# A nanobody against a helix and a strand edge

How does a binder grip a surface that mixes greasy side chains, charges and exposed backbone? Hydrophobic patches favor burial, while polar groups need partners to replace the water they lose. That was the problem posed by a helix and its neighboring strand in an N-acetyltransferase domain-containing protein from Actinomycetes.

The target sequence: MAADVTGREEPALHGGRRGREARRVLRGGAGGGTLIGTATLWGIDTHNRSAHIGIELLPSARGKGYGTDVVGTLCHYGFVVRSLQRLQIETLADNAAMLGSAERNGFVREGVLRSSAWVLGEFLDEVLLGLLVKDWKPDA

The starting nanobody, numbered sequentially rather than by an antibody scheme: QVQLQESGGGLVQAGGSLRLSCVASGRSISGNFNVWFRQAPGKERKFVAAILRSLEFEAESVKGRFTISRDNAKNTVHLQMNSLKPEDTAVYYCHSWDSGGSGSYWGKGTQVTVSS

Backbone model:
């Protein structure tokens, strides 16, 4: 892990990552009571105006179409509220749900990160996807 | 064109509750990404909570204490704030974003002051 050369980051106990994160708790359904996961904009880099998107849904919330909306809200936050110019996602190459959610929001596949994820005793490939604000078409 | 008007702010003691309302005029905001932000003096504007369709989002700092809701018949978004702390003192802004291209709208804000 490379230290941020600007020195502005303060990691409590979480280890040093470049930039900051914005973590949100997700709840679903009418009345809004049921926890369904978290959504995070992480590695926020104010110099390069970029960040990573992370989404973790509980098993009971998967397969219900939430991913597309959640990616969209993180795009809004990153591009509109934080004035970023680039967002990116890394996900397992066989994660069709996340790939679909990203692509419905306009993310473009930019490459394969070979053997970048240790999963259940083996190294699996990830796909890198990116989206630039100039190409972002909300409600597409 | 949408105009947003916040209300419900005020002075409250720590541990108390307030309910903020954001009434929209012009167009329906029911399909929009509707957000509450807050800004303390000298600080950056920070996300508090948001609602989009059936999804509700909350900042970690207000987890379990604040609840966002929407009344589509009244074209209104609410923020129920419970267990208030002095750290919640801020101007609260309503924000509505129409991903279909009609724009991004902000209210003028309502002051919430939580005394210890």
């Amino acid at each position: 892990m490379a230290a941020d050369v600007t020195g502005r980051e303060e990691p409590a106990l979480h280890g040093g990552r470049r930039g900051r994160e914005a973590r949100r708790v997700l709840r679903g359904g009418a009345g809004g009571g049921t926890l369904i996961g978290t959504a995070t904009l992480w590695g926020i880099d104010t110099h390069n105006r970029s960040a990573h998107i992370g989404i973790e849904l509980l098993p009971s919330a998967r397969g219900k179409g939430y991913g597309t909306d959640v990616v969209g809200t993180l795009c809004h936050y990153g591009f509109v509220v934080r004035s970023l110019q680039r967002l990116q996602i890394e996900t397992l190459a066989d994660n069709a749900a996340m790939l679909g959610s990203a692509e419905r929001n306009g993310f473009v596949r930019e490459g394969v990160l070979r053997s970048s994820a240790w999963v259940l005793g083996e190294f699996l490939d990830e796909v890198l996807l990116g989206l630039l604000v100039k190409d972002w078409k909300p409600d597409a | 064109q949408v105009q947003l008007q916040e209300s419900g702010g005020g002075l409250v003691q720590a541990g108390g509750s307030l309910r903020l309302s954001c009434v929209a005029s012009g167009r329906s905001i029911s399909g929009n990404f509707n957000v509450w932000f807050r800004q303390a003096p000298g600080k950056e504007r920070k996300f508090v909570a948001a609602i989009l369709r059936s999804l509700e989002f909350e900042a970690e700092s207000v987890k379990g204490r604040f609840t966002i809701s929407r009344d589509n018949a009244k074209n209104t978004v609410h923020l129920q704030m419970n267990s208030l702390k002095p750290e919640d003192t801020a101007v609260y802004y309503c924000h509505s974003w129409d991903s279909g291209g009609s724009g991004s709208y902000w209210g003028k804000g309502t002051q919430v002051t939580v005394s210890s």

Every structure and binding outcome here came from computation, and nothing was measured.

## CDR2 and the helix face

The first trial combined F33W, R53S and F57I. The binder's Phe33 had rested on the target's Thr73 and His76, Arg53 had paired with Asp69, and Phe57 had covered Arg24, Leu26 and Thr73. The predicted verdict was a steep decline from the starting design. No reliable pose emerged, perhaps because a salt bridge and two aromatic fits were disturbed together.

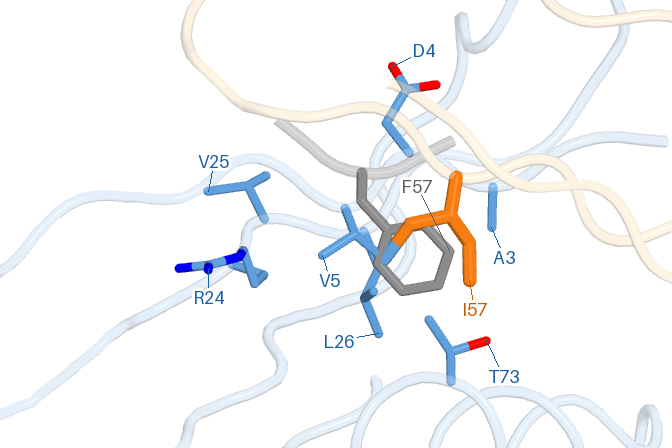
F57I near the target's Arg24, Leu26 and Thr73, with the old side chain gray, the new one orange and target residues blue. Only one of the repeated predictions is pictured each time, with dashes for its possible hydrogen bonds; the text counts only contacts that most of the models share.

Next came L55I, E56T and D98L. Leu55 had lain against the target's Tyr66 and Asp69, Glu56 had touched Gly32 and hydrogen-bonded backbone to backbone with Arg27, and Asp98 had no steady partner. Introducing these gave an improvement in predicted binding, and all were carried forward. The binder shifted: Ile55 met Asp69, Val70 and Thr73, Thr56 kept the backbone bond, and Phe33 reached Tyr77, Val80 and Val81. Better hydrophobic burial plausibly explained the gain.

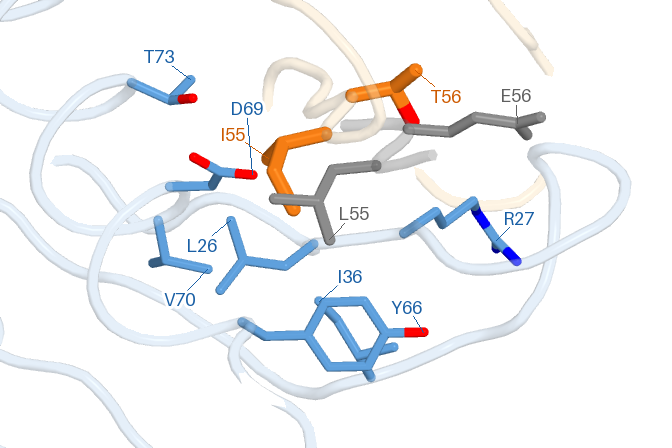
L55I and E56T beside the target's Arg27, Asp69, Val70 and Thr73.

F33S, R53V and A59L altered that ring, the bridge to the target's Asp69, and an alanine grazing its Arg24. The result was predicted to bind far more loosely than the running best. It had no dependable pose; serine presumably covered too little, and valine offered no charge.

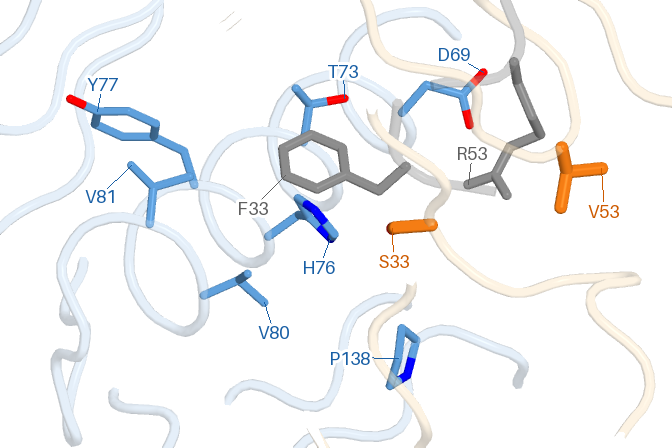
F33S and R53V with the target's Asp69, His76, Tyr77 and Val81.

F33E, T56L, F57G and S99T changed both phenylalanines on the target's helix, the threonine bonded to its Arg27, and a serine contacting its Pro138 and Asp139. With these in, computed affinity fell. In a shifted pose, Glu33 hydrogen-bonded to Thr73 and His76 and Leu56 leaned on Arg27 and Gly32, but Gly57 and Thr99 hardly touched anything. The new contacts apparently could not repay the lost aromatic packing.

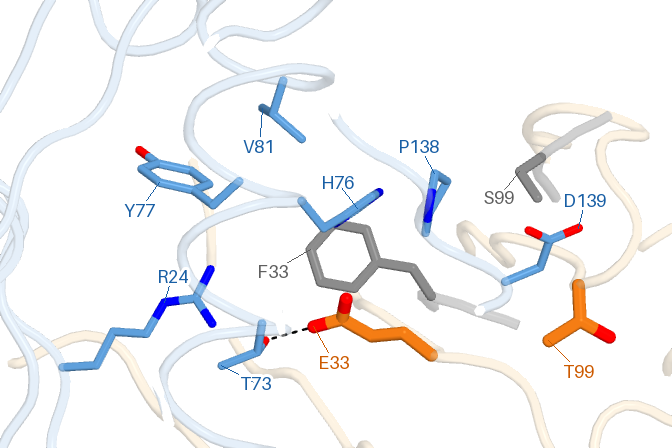
F33E and S99T near the target's Thr73, His76, Pro138 and Asp139.

The fifth trial made F57T, H95D and S99L. Phe57 had spanned the target's Arg24, Leu26, Thr73 and Tyr77, His95 had brushed Val80, and Ser99 had hydrogen-bonded to Asp139. The forecast was a large decline, without a settled pose. Threonine was probably too short to span strand and helix.

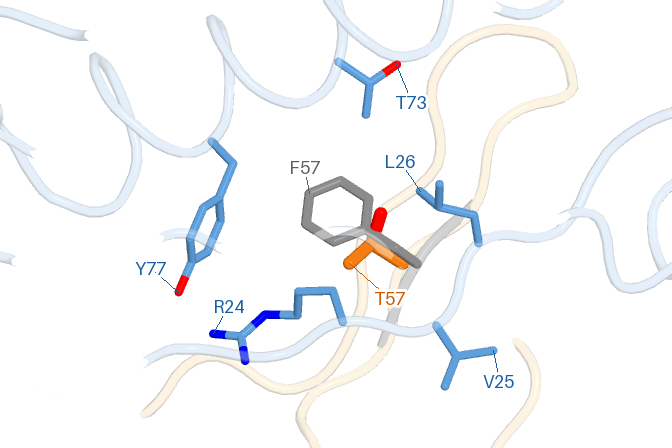
F57T, laid onto the earlier pose, among the target's Arg24, Leu26, Thr73 and Tyr77.

L52F, I55Q, F57G and E58D followed. The first three positions had packed along the target's helix, and Glu58 had formed a salt bridge with its Arg27. Together they brought a sharp drop in modelled binding. No convincing pose remained, possibly because hydrophobic cover was stripped away as the acid was shortened.

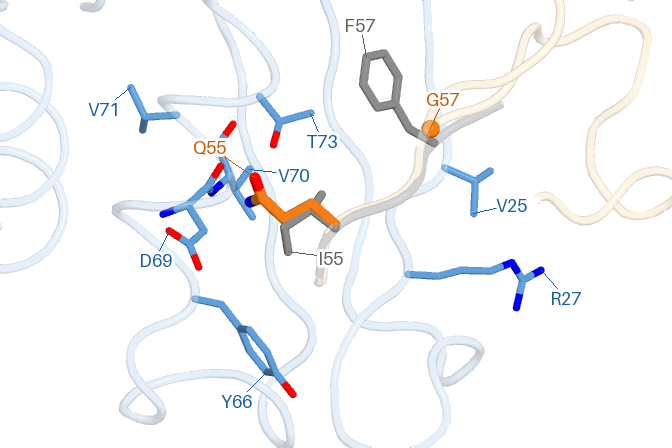
I55Q and F57G, laid onto the earlier pose, near the target's Val25, Asp69, Val70 and Thr73.

Then came F33T, L52Q, I55V and T56S, at three residues lining the target's helix from Asp69 to Val81 and one bonded to its Arg27. This variant was expected to bind much more weakly. Its placement was uncertain, and smaller or more polar side chains likely buried too little.

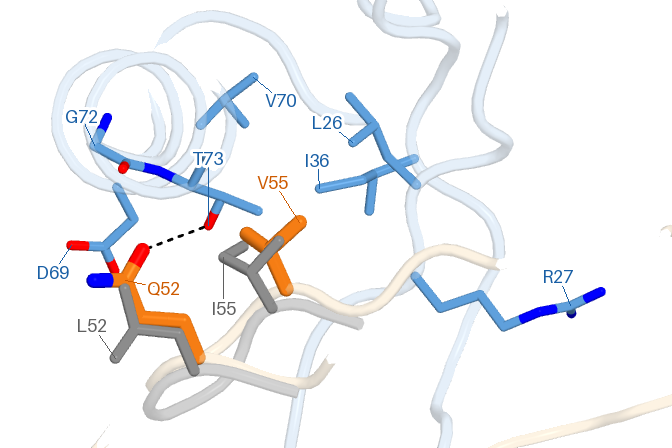
I55V and L52Q beside the target's Asp69, Val70, Gly72 and Thr73.

## CDR3 and the target's tail

Before I55K, W97I and S99I, Ile55 had covered the target's Val70, Trp97 had nestled among His76, Val80, Trp136 and Pro138, and Ser99 had met Pro138 and Asp139. Predicted affinity plunged with these replacements. No clear pose formed; a charge on Val70 and the loss of the broad indole were both plausible costs.

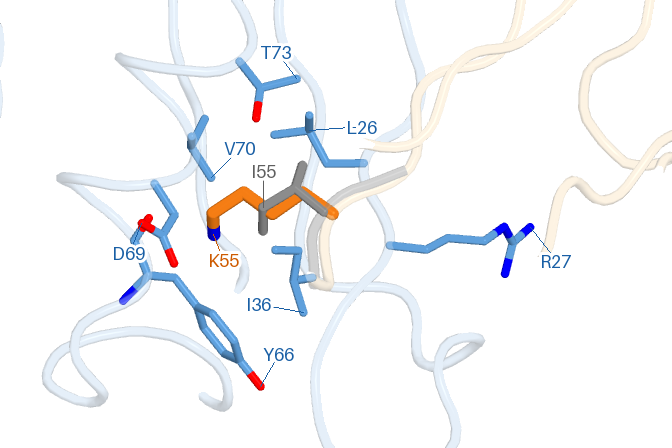
I55K, laid onto the earlier pose, near the target's Asp69, Val70 and Thr73.

R53H, T56I, A59L and W97Q changed the partners of the target's Asp69, Arg27, Arg24 and Trp136, respectively. The computed outcome was a severe decline, with no trustworthy pose. Histidine, usually neutral, may have been a poor substitute for arginine, and glutamine for tryptophan.

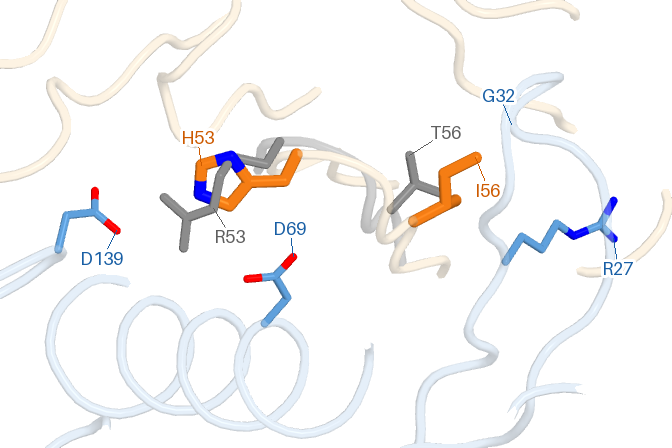
T56I and R53H with the target's Arg27, Gly32 and Asp69.

The tenth trial brought F33W, S54N, W97S and S99M. Both old rings had flanked the target's His76 and Val80, Ser54 had skimmed Arg27 through Gly29, and Ser99 had touched Pro138. The set left predicted binding far weaker and the pose unresolved. A tryptophan at 33 seemingly could not make up for removing one at 97.

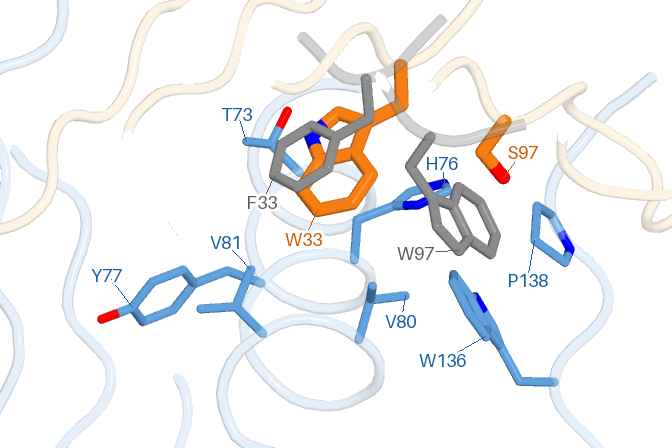
F33W and W97S near the target's His76, Val80, Trp136 and Pro138.

F33Y, L52F, S54L and S99T enlarged two residues on the target's His76, one skimming its Gly28 and one on its Pro138. The model gave a much looser binder with no secure placement. Crowding was one possible cause.

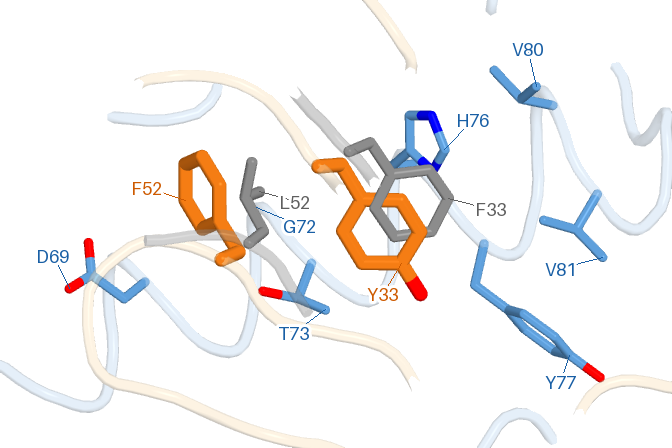
F33Y and L52F against the target's Thr73, His76, Tyr77 and Val80.

## Between strand and helix

F33G, T56I and A59I replaced the ring on the target's helix, the threonine at its Arg27 and the alanine near its Arg24. Expected affinity went down. The pose moved, Ile56 kept the backbone bond and touched Gly32, and Ile59 made only glancing contact. Gly33 held nothing steadily and the binder's Leu52 left the helix, suggesting that the ring had helped seat its neighbors.

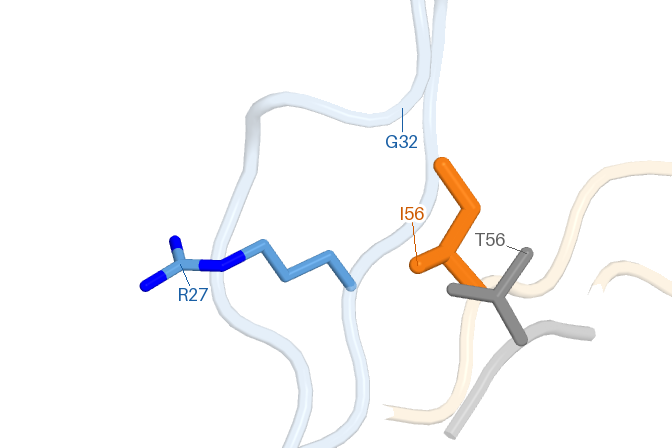
T56I beside the target's Arg27 and Gly32.

Next were N32D, F57L and S99Y. Asn32 had no steady contact, Phe57 had reached from the target's Arg24 to Tyr77, and Ser99 had sat by Pro138 and Asp139. The prediction was an improvement, so this became the running best. Leu57 packed against Leu26, Thr73, Tyr77 and now Leu74, Tyr99 lay on Asp139, and Asp32 stayed free. Leucine may have fitted deeper into the groove, though its contribution was not isolated.

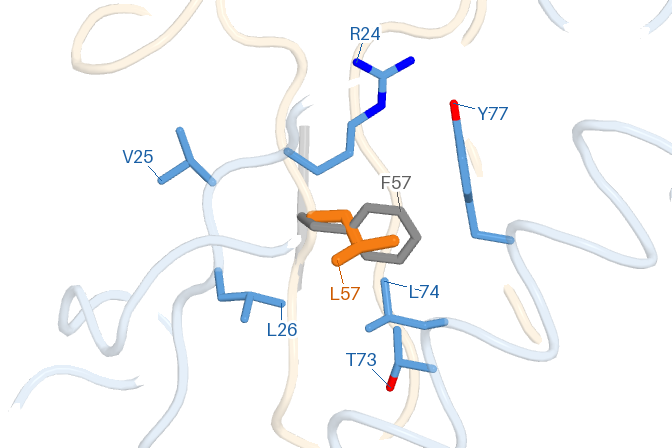
F57L among the target's Leu26, Thr73, Leu74 and Tyr77.

F33S, T56Q and W97Y changed two rings touching the target's Val80 and the threonine bonded to its Arg27. They produced a large loss of predicted binding. Gln56 added hydrogen bonds to the backbone of Gly29 and Gly33, and Tyr97 contacted His76 and Val80. But Ser33 retained only His76, and Leu57 lost Leu74, so reduced burial probably outweighed the new bonds.

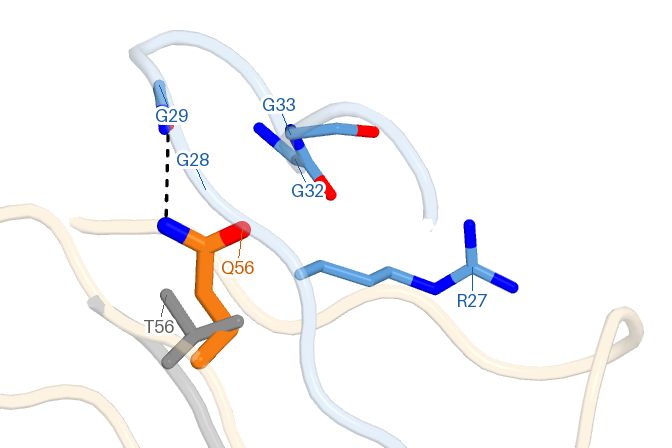
T56Q near the target's Arg27, Gly29 and Gly33.

In F33Y, S54A and G101H, Phe33 had covered the target's His76, Tyr77, Val80 and Val81, Ser54 had grazed the loop at Gly29, and Gly101 had no steady partner. This binder was predicted to be far looser. The pose shifted, Tyr33 moved to Thr73 and His76, and the binder's Phe47 lost Tyr77 and Val81. Ala54 and His101 contributed little contact. The hydroxyl perhaps suited the hydrophobic patch poorly.

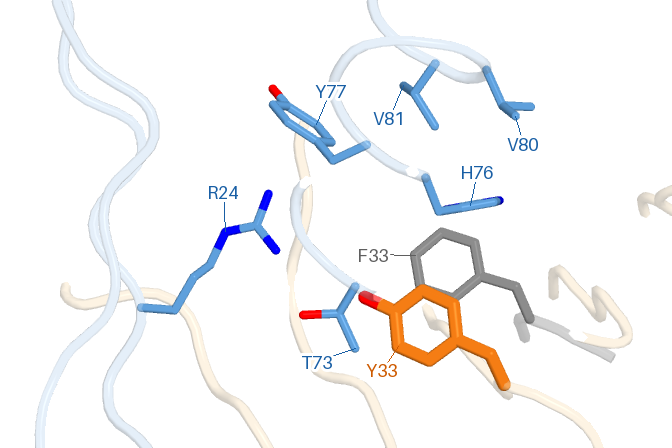
F33Y with the target's Thr73, His76, Tyr77 and Val81.

## The charged rim

Then came G31R, N34M, R53K and G101P. Arg53 by now only brushed the target's Asp69, and the others had no steady contacts. Computed affinity rose, and all four were kept. Lys53 restored the salt bridge, Arg31 grazed Asp139, and the binder's Tyr99 moved from Asp139 to Lys137. The bridge likely helped; contacts revealed no role for Met34 or Pro101.

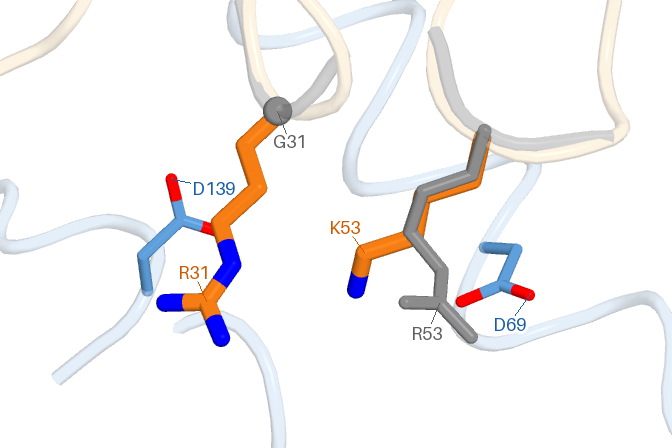
R53K and G31R with the target's Asp69 and Asp139.

F33Y, K53Q and I55T altered the ring on the target's Val80, the bridge to its Asp69 and the packing on its Val70. The prediction showed a steep decline and no credible pose. Lost charge and added polarity could both have contributed.

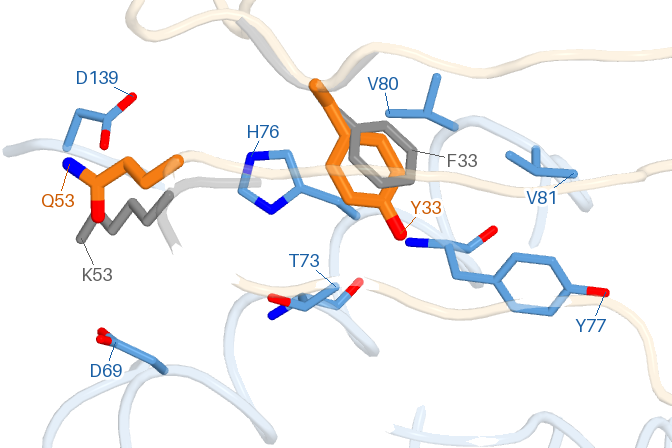
F33Y and K53Q, laid onto the earlier pose, near the target's Asp69, His76 and Val80.

L52R, L57F, A59L and L98Y came next. Leu52 had rested on the target's Thr73 and His76, Leu57 had filled the groove, Ala59 had skimmed Arg24, and Leu98 had no steady partner. These lowered modelled binding. Arg52 hydrogen-bonded to His76 and bridged to Asp139, Leu59 met Arg24, and Tyr98 stayed free. However, Phe57 lacked leucine's contacts with Arg24 and Thr73, and the binder's Phe47 also lost Arg24, which may have outweighed the gains.

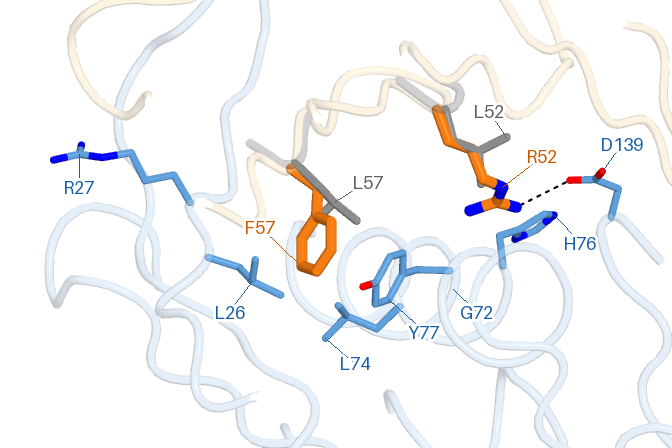
L57F and L52R near the target's Leu26, Leu74, His76 and Asp139.

## The whole interface

The best design carried G31R, N32D, N34M, R53K, L55I, E56T, F57L, D98L, S99Y and G101P. It had a confidently modelled interface and was predicted to bind far better than the start.

Its sequence: QVQLQESGGGLVQAGGSLRLSCVASGRSISRDFMVWFRQAPGKERKFVAAILKSITLEAESVKGRFTISRDNAKNTVHLQMNSLKPEDTAVYYCHSWLYGPSGSYWGKGTQVTVSS

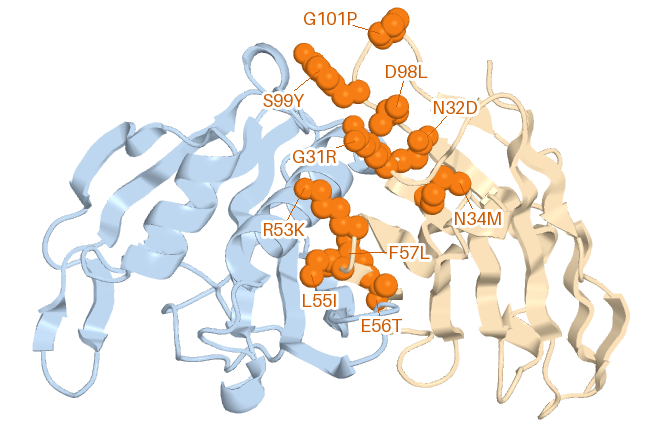
The final complex, target pale blue and binder pale orange, with side chains that differ from the start as orange spheres.

What did this target want? The predictions favored a hydrophobic core: the binder's Phe33, supported by framework Phe37 and Phe47, on the target's patch from His76 to Val81, with Leu52 and Ile55 along the helix and Leu57 between Leu26 and Leu74. The broad ring of Trp97 and the neighboring Tyr99 engaged the target's tail.

At the edges, they favored backbone pairing from binder positions 56 and 58 to the target's Arg27 and Val25, a positive side chain at 53 for Asp69, and glutamates at 58 and 60 for Arg27 and Arg23.

They disfavored replacing Phe33 or Trp97, neutralizing 53, putting small or polar residues at 55 or 57, and trading packing for hydrogen bonds. Because replacements always came in groups, each preference remained an inference.